Nanobody mutations at the surface of a Planctomycetota nucleotidyltransferase domain

The surface covered by this nanobody combines β-strands, a largely helical hydrophobic patch and nearby acidic residues. It belongs to a nucleotidyltransferase domain-containing protein from Planctomycetota. All structures here are computed, and every statement about binding comes from a predicted interface rather than a measurement.

Target sequence: MVSFDKSVLNKCKAAVKEIVPEAEIYLFGSRARGEAQEFSDYDILIIVDQNADLKLSEKILDQIYPIELETEAMISFVVQNRKEWESPLSRAMPFHKNIKREGIRI

Starting nanobody: EVKLVESGGGLVQPGGSLRLSCAASGSIYPLHYMGWYRQTPGKQRDLVADISIHGDTNYGDSVKGRFTISRDNTKNTVYLQMNSLKPEDTAVYYCYGLSQVGTYYWGQGTQVTVSS

Backbone model:
């Protein structure tokens, strides 16, 4: 069971796609699991086909911040390169396993 | 450069308690996830616990109810309170962190030994 506002997610998706049109985006964490409290964060995984570095992260943050102000939602994200996401190391980690089990593609 | 430094390991009797700490340094934002894996010789690493930057926790089945993970984002530090320790908890405990750009960092490990 999930506990999230689709309007917030749609705004996040649009904002991320403005910067990375081919990004693959997942909601994860307590809202994806249906365990969220009223003030729980929206946790977003952004998978990209380019290098995931601080410059890209800052561009995404600049687009996410206005959404937080508008909606009063707390939004957190991780941006990761697809090859790193699919690597044996990543696939063994709880972060990856949890998203594969409970993540919601948006 | 991000570095993870563990402390708090040691020798303890069954039923005892230990508190592990792991501080991240390197002038970056708080890590999105911090947590602990443990390694017993000859076995795969087992998840002990992790905690998101927002306080969402995940525990391994074998430690649920006995271990508590917490973090202090202002110090970029994660803590593991280990209660009701069993000989089966004997392992090297590795701190790890996941950054906002998807990079994993690992500590060098701290030995926990539970022996009567």
């Amino acid at each position: 069971m999930v506990s999230f506002d689709k309007s917030v997610l749609n705004k996040c998706k649009a904002a991320v796609k403005e910067i990375v049109p081919e990004a693959e985006i997942y909601l994860f964490g307590s809202r994806a699991r249906g365990e969220a409290q009223e003030f729980s964060d929206y946790d977003i995984l952004i998978i990209v086909d380019q290098n995931a570095d601080l410059k890209l992260s800052e561009k995404i943050l600049d687009q996410i911040y206005p959404i937080e102000l508008e909606t009063e939602a707390m939004i957190s994200f991780v941006v990761q390169n697809r090859k790193e996401w699919e690597s044996p190391l990543s696939r063994a980690m709880p972060f990856h396993k949890n998203i594969k089990r409970e993540g919601i593609r948006i | 450069e991000v570095k993870l430094v563990e402390s708090g390991g040691g020798l303890v009797q069954p039923g005892g308690s230990l508190r592990l700490s792991c501080a991240a340094s390197g002038s970056i934002y708080p890590l999105h996830y911090m947590g602990w894996y443990r390694q017993t010789p000859g076995k795969q690493r087992d998840l002990v616990a992790d905690i998101s930057i927002h306080g969402d926790t995940n525990y391994g089945d074998s430690v649920k109810g006995r271990f508590t993970i917490s973090r202090d984002n202002t110090k970029n530090t994660v803590y593991l309170q280990m209660n009701s320790l069993k000989p089966e908890d004997t392992a090297v405990y590795y701190c790890y962190g996941l950054s906002q750009v998807g990079t994993y960092y690992w500590g060098q490990g701290t030995q926990v030994t539970v022996s009567s």

Numbering is sequential along each chain and follows no antibody scheme. The binder's CDR3 loop pairs with the backbone of target V79, while its CDR1 and CDR2 loops reach target F28, D41 and S76. Framework and CDR side chains together cover target M93, P94 and F95.

The first mutant, G102H, replaces a CDR3 glycine whose backbone hydrogen-bonds to target V79 and Q80. The modelled interaction gets much weaker, and the nanobody can no longer be placed reliably. A backbone this close to the target strand may leave little room for a side chain.

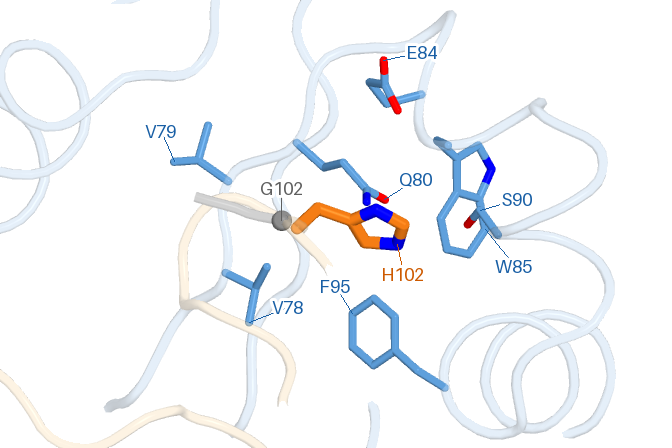
G102H laid onto the earlier pose near target V79 and Q80, with the old residue in gray, the new one in orange and target residues in blue. Throughout, dashed lines are the polar contacts of just the one model drawn; the text goes by what most predictions agree on, which may be fewer bonds.

In H32T+S99I, the CDR1 histidine being replaced hydrogen-bonds to target S76 and the F77 backbone and rests against V78, which the CDR3 serine only grazes. This mutant comes out behind the starting design in the prediction. T32 keeps the contact with target V78 but loses the hydrogen bonds, a plausible cost, while I99 remains peripheral.

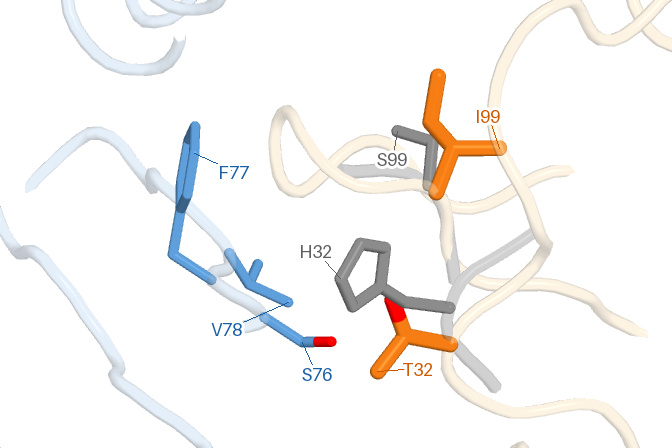
H32T+S99I beside target S76, F77 and V78.

G102F puts a phenyl ring on the glycine that pairs with target V79 and Q80. Predicted affinity falls sharply, and no dependable binding mode emerges. A nonpolar ring fares like a polar one, suggesting a problem of space or backbone shape.

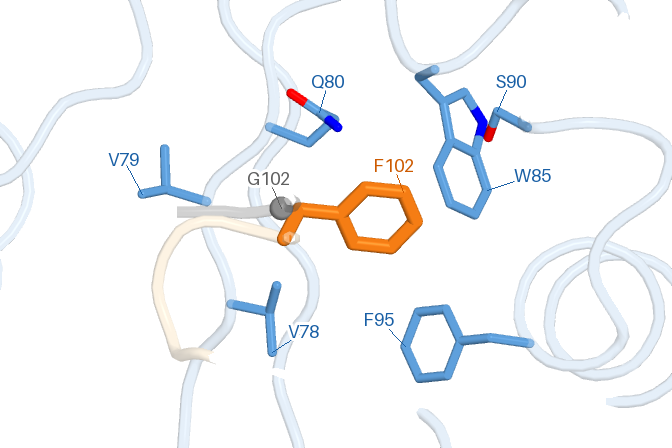
G102F near target V79, Q80 and W85.

D50Q changes a CDR2 aspartate that lies just within reach of target P94. The modelled interface improves, and the mutation is carried forward. Q50 now packs against that proline, although binder H32 loses its hydrogen bond to the target F77 backbone. A longer, neutral side chain probably suits this hydrophobic patch better than a carboxylate, which is costly to remove from water.

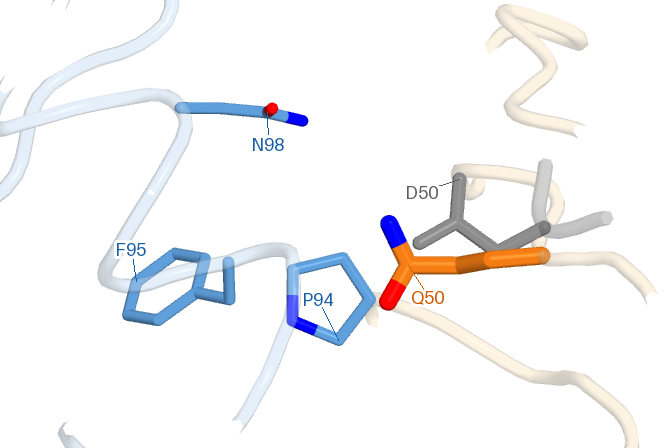
D50Q beside target P94, F95 and N98.

V101D+G102T alters the CDR3 valine lying against target A52, D53 and L54, along with the strand-pairing glycine. The prediction puts it far behind the best design so far, with no trustworthy placement. Repulsion from target D53 and crowding by the branched threonine are both possible causes.

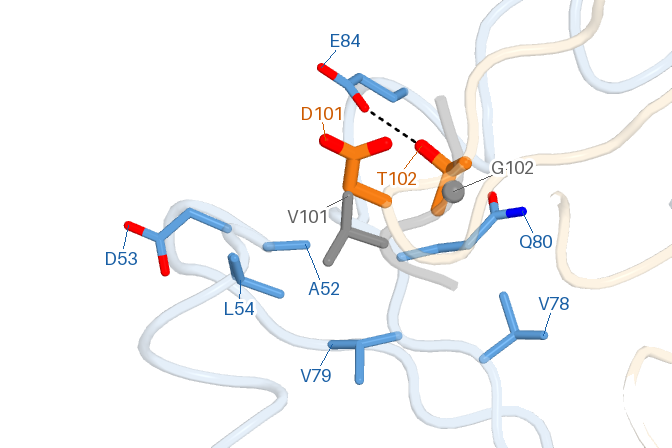
V101D+G102T near target D53, L54, V79 and Q80.

D56H+G102Q replaces a CDR2 aspartate close to the like-charged target D43, and again the glycine bonded to target V79 and Q80. The modelled interface deteriorates severely. The binding geometry is uncertain, and any benefit from removing the charge cannot be separated from the effect of losing the glycine.

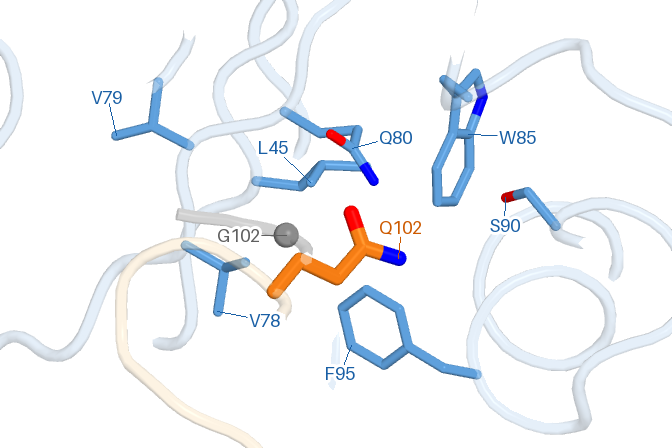
G102Q near target V78, V79 and Q80.

Q50T+H54F changes two CDR2 residues: the glutamine on target P94 and a histidine that hydrogen-bonds to target D41, D43 and S76. Predicted affinity falls steeply. The nanobody shifts, T50 has no stable partner, and F54 lies against target D41, M74, I75 and S76. Phenylalanine cannot reproduce the histidine's hydrogen bonds, though the lost proline contact may matter too.

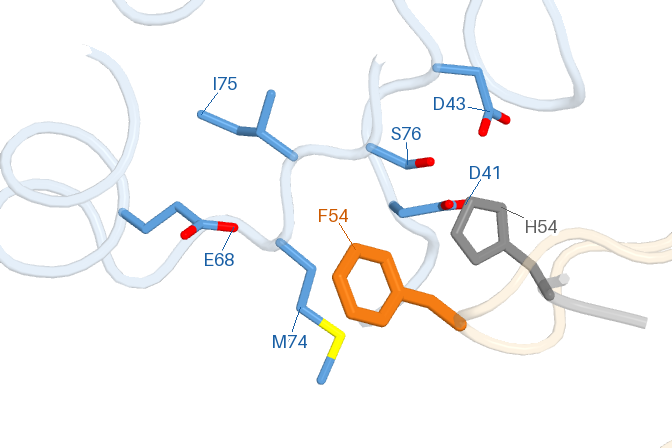
H54F among target D41, D43, M74, I75 and S76.

In N58H+V101D, the original CDR2 asparagine hydrogen-bonds to target N98, and the valine touches target A52, D53 and L54. The result is a much weaker modelled interaction, without a reliable pose. Both mutants containing D101 fare poorly, consistent with repulsion from target D53, but neither isolates it.

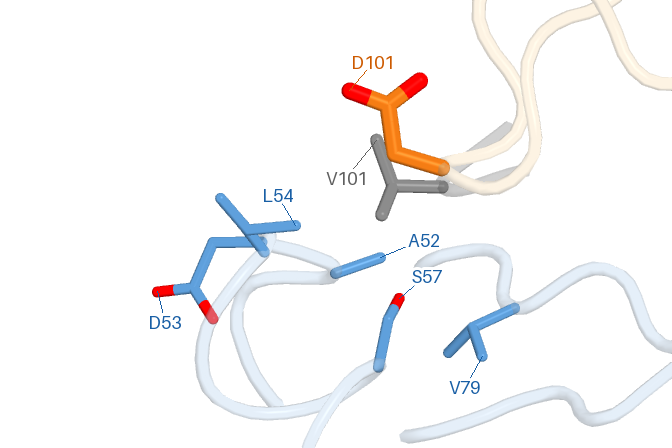
V101D beside target A52, D53 and L54.

H32F+V101Y replaces the histidine now resting on target S76 and V78 and the valine on target A52, D53 and L54. Predicted affinity rises, and both mutations join Q50 in the best design so far. F32 spreads across target F28, D43, S76, F77 and V78, while Y101 covers target D53 and L54. Broader aromatic packing may outweigh the lost hydrogen bond from binder Q100 to target S57, but neither mutation can be credited alone.

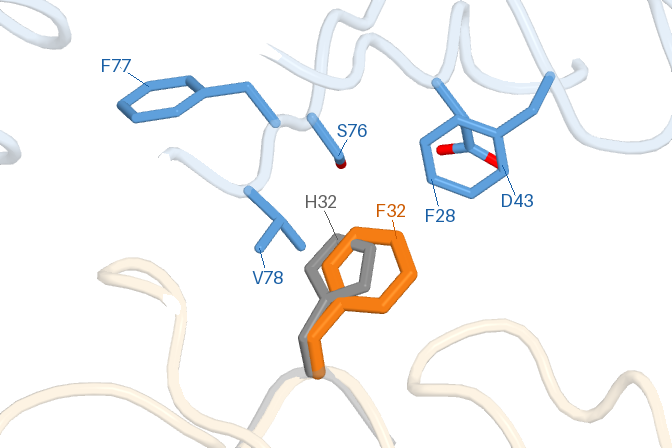
H32F among target F28, D43, S76, F77 and V78.

H54Y+Y104M exchanges the histidine that touches target D41 and hydrogen-bonds to D43, plus a CDR3 tyrosine on target M93. The pair comes out far behind in the prediction. Its placement is too uncertain to assign contacts. Tyrosine may be too long for the acidic site, or flexible methionine may cover target M93 less well than a ring.

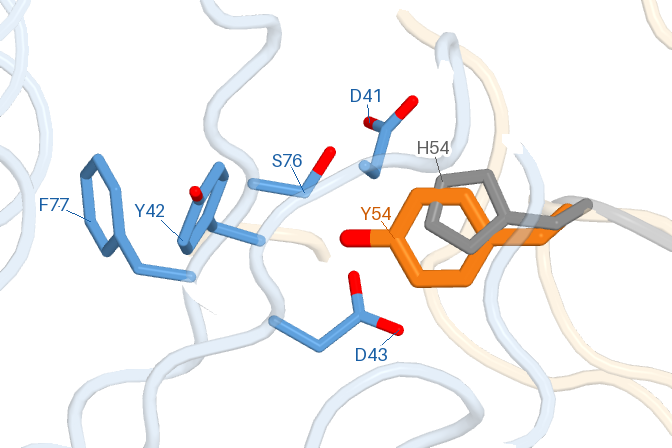
H54Y laid onto the earlier pose near target D41, D43 and S76.

Y29L+Y96H replaces two tyrosines. Y29 in CDR1 now contacts target L54, E58 and L61, with a hydrogen bond to E58, and Y96 in CDR3 sits against target M93. The modelled interaction gets far weaker, leaving the pose unresolved. Leucine cannot supply that hydrogen bond and histidine offers a smaller, more polar ring, so either could contribute.

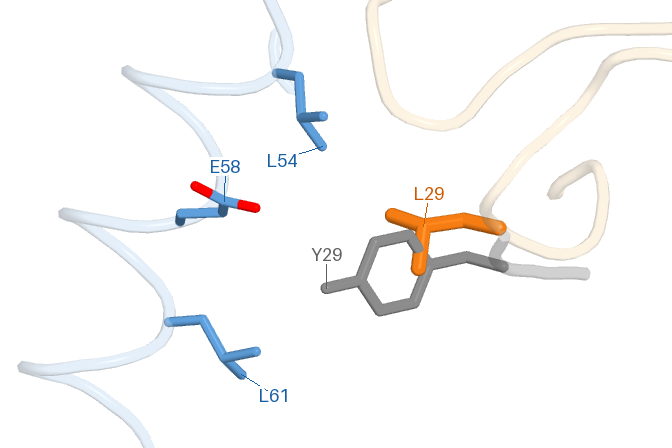
Y29L beside target L54, E58 and L61.

Y33F+S99L changes the CDR1 tyrosine on target F95 and the serine at the fringe of target V78. This mutant comes out ahead in the prediction, and both mutations are kept. Their own contacts stay much the same and do not explain the gain. Elsewhere, binder N58 gains contact with target P94, binder Y101 reaches target S57, and binder Q100 hydrogen-bonds to the target F77 backbone, while some packing on target E58 and F77 is lost.

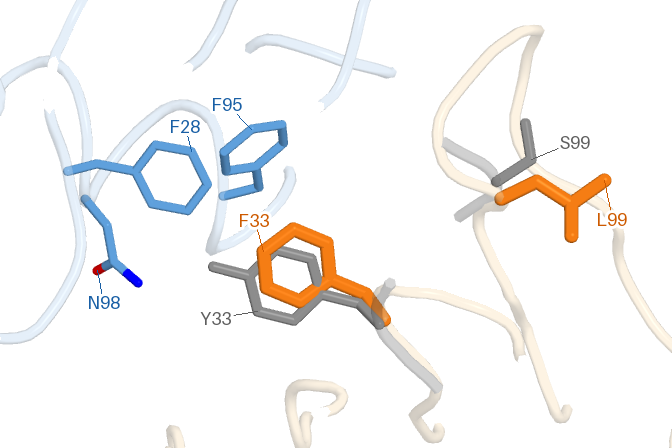
Y33F+S99L with target F28, F95 and N98.

F32L+Y104W alters the phenylalanine on target F28, S76 and V78 and the tyrosine on target M93. Predicted affinity falls by a wide margin. In a shifted pose, W104 hydrogen-bonds to target Q80 and touches M93 and F95, but L32 only brushes target V78. Binder H54 leaves target D41 and D43, and binder D56 loses a salt bridge to target R33. These losses probably outweigh the tryptophan's added contacts.

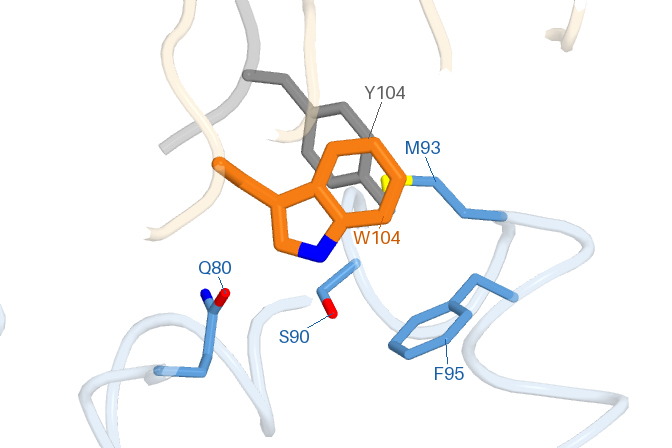
Y104W among target Q80, S90, M93 and F95.

Y96P substitutes proline for the tyrosine that meets target M93 at the base of CDR3. The modelled interface deteriorates greatly. P96 still touches that methionine, so the contacts alone do not account for the drop. Proline may distort the strand supporting the loop, and like histidine it offers less surface than tyrosine.

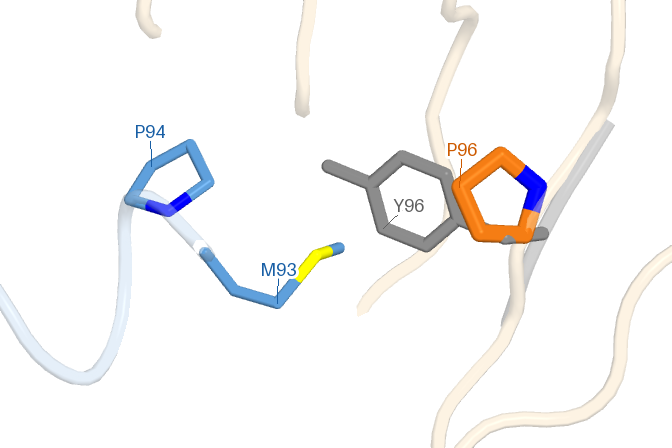
Y96P beside target M93 and P94.

G102Y returns to the glycine, whose backbone now hydrogen-bonds to target A52 and Q80. The modelled interaction becomes much weaker. Y102 preserves those bonds, but the salt bridge from binder D56 to target R33 and the contact of binder T103 with target E84 disappear. Accommodating a side chain here may strain the fit elsewhere.

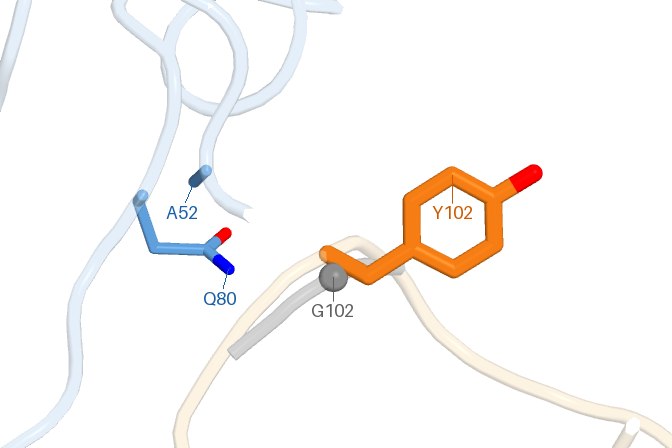
G102Y beside target A52 and Q80.

F32L+H54Q replaces the ring on target F28, S76 and V78 and the histidine at target D41 and D43. The prediction places it far behind the best design so far. The nanobody moves, L32 only skims target S76 and V78, and Q54 makes no lasting contact. Both L32 mutants shift, suggesting that the ring helps seat the binder, although each carries a second mutation.

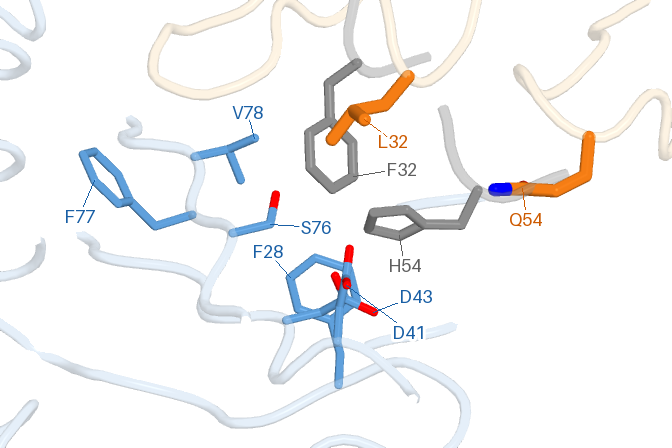
F32L+H54Q near target F28, D41, D43, S76 and V78.

The best design overall carries H32F+Y33F+D50Q+S99L+V101Y. Its interface is confidently modelled, and its predicted affinity is far above that of the starting nanobody.

Final sequence: EVKLVESGGGLVQPGGSLRLSCAASGSIYPLFFMGWYRQTPGKQRDLVAQISIHGDTNYGDSVKGRFTISRDNTKNTVYLQMNSLKPEDTAVYYCYGLLQYGTYYWGQGTQVTVSS

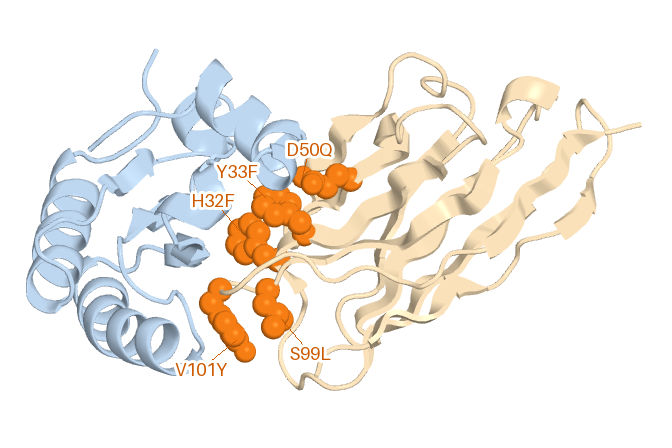
The final complex, with the target in pale blue, the binder in pale orange and the mutated side chains as orange spheres.

For this target, the predictions favor a CDR3 held by backbone hydrogen bonds, from binder Q100 to target F77 and V79 and from binder G102 to target A52 and Q80. Between them, position 101 suits an uncharged packing residue such as tyrosine. The target's M93, P94 and F95 patch is covered by aromatic and aliphatic binder residues (F33, Y37, L47, Y96, L98, Y104 and W106), with glutamine preferred to aspartate at position 50. The favored design also has a phenyl ring at position 32 against target F28 and V78, and histidine at 54 against target D41 and D43.

The predictions argue most clearly against replacing binder G102 or putting proline at 96. They also disfavor leucine at 32, aspartate at 101, and phenylalanine, tyrosine or glutamine at 54, although the evidence at these positions comes only from paired mutations.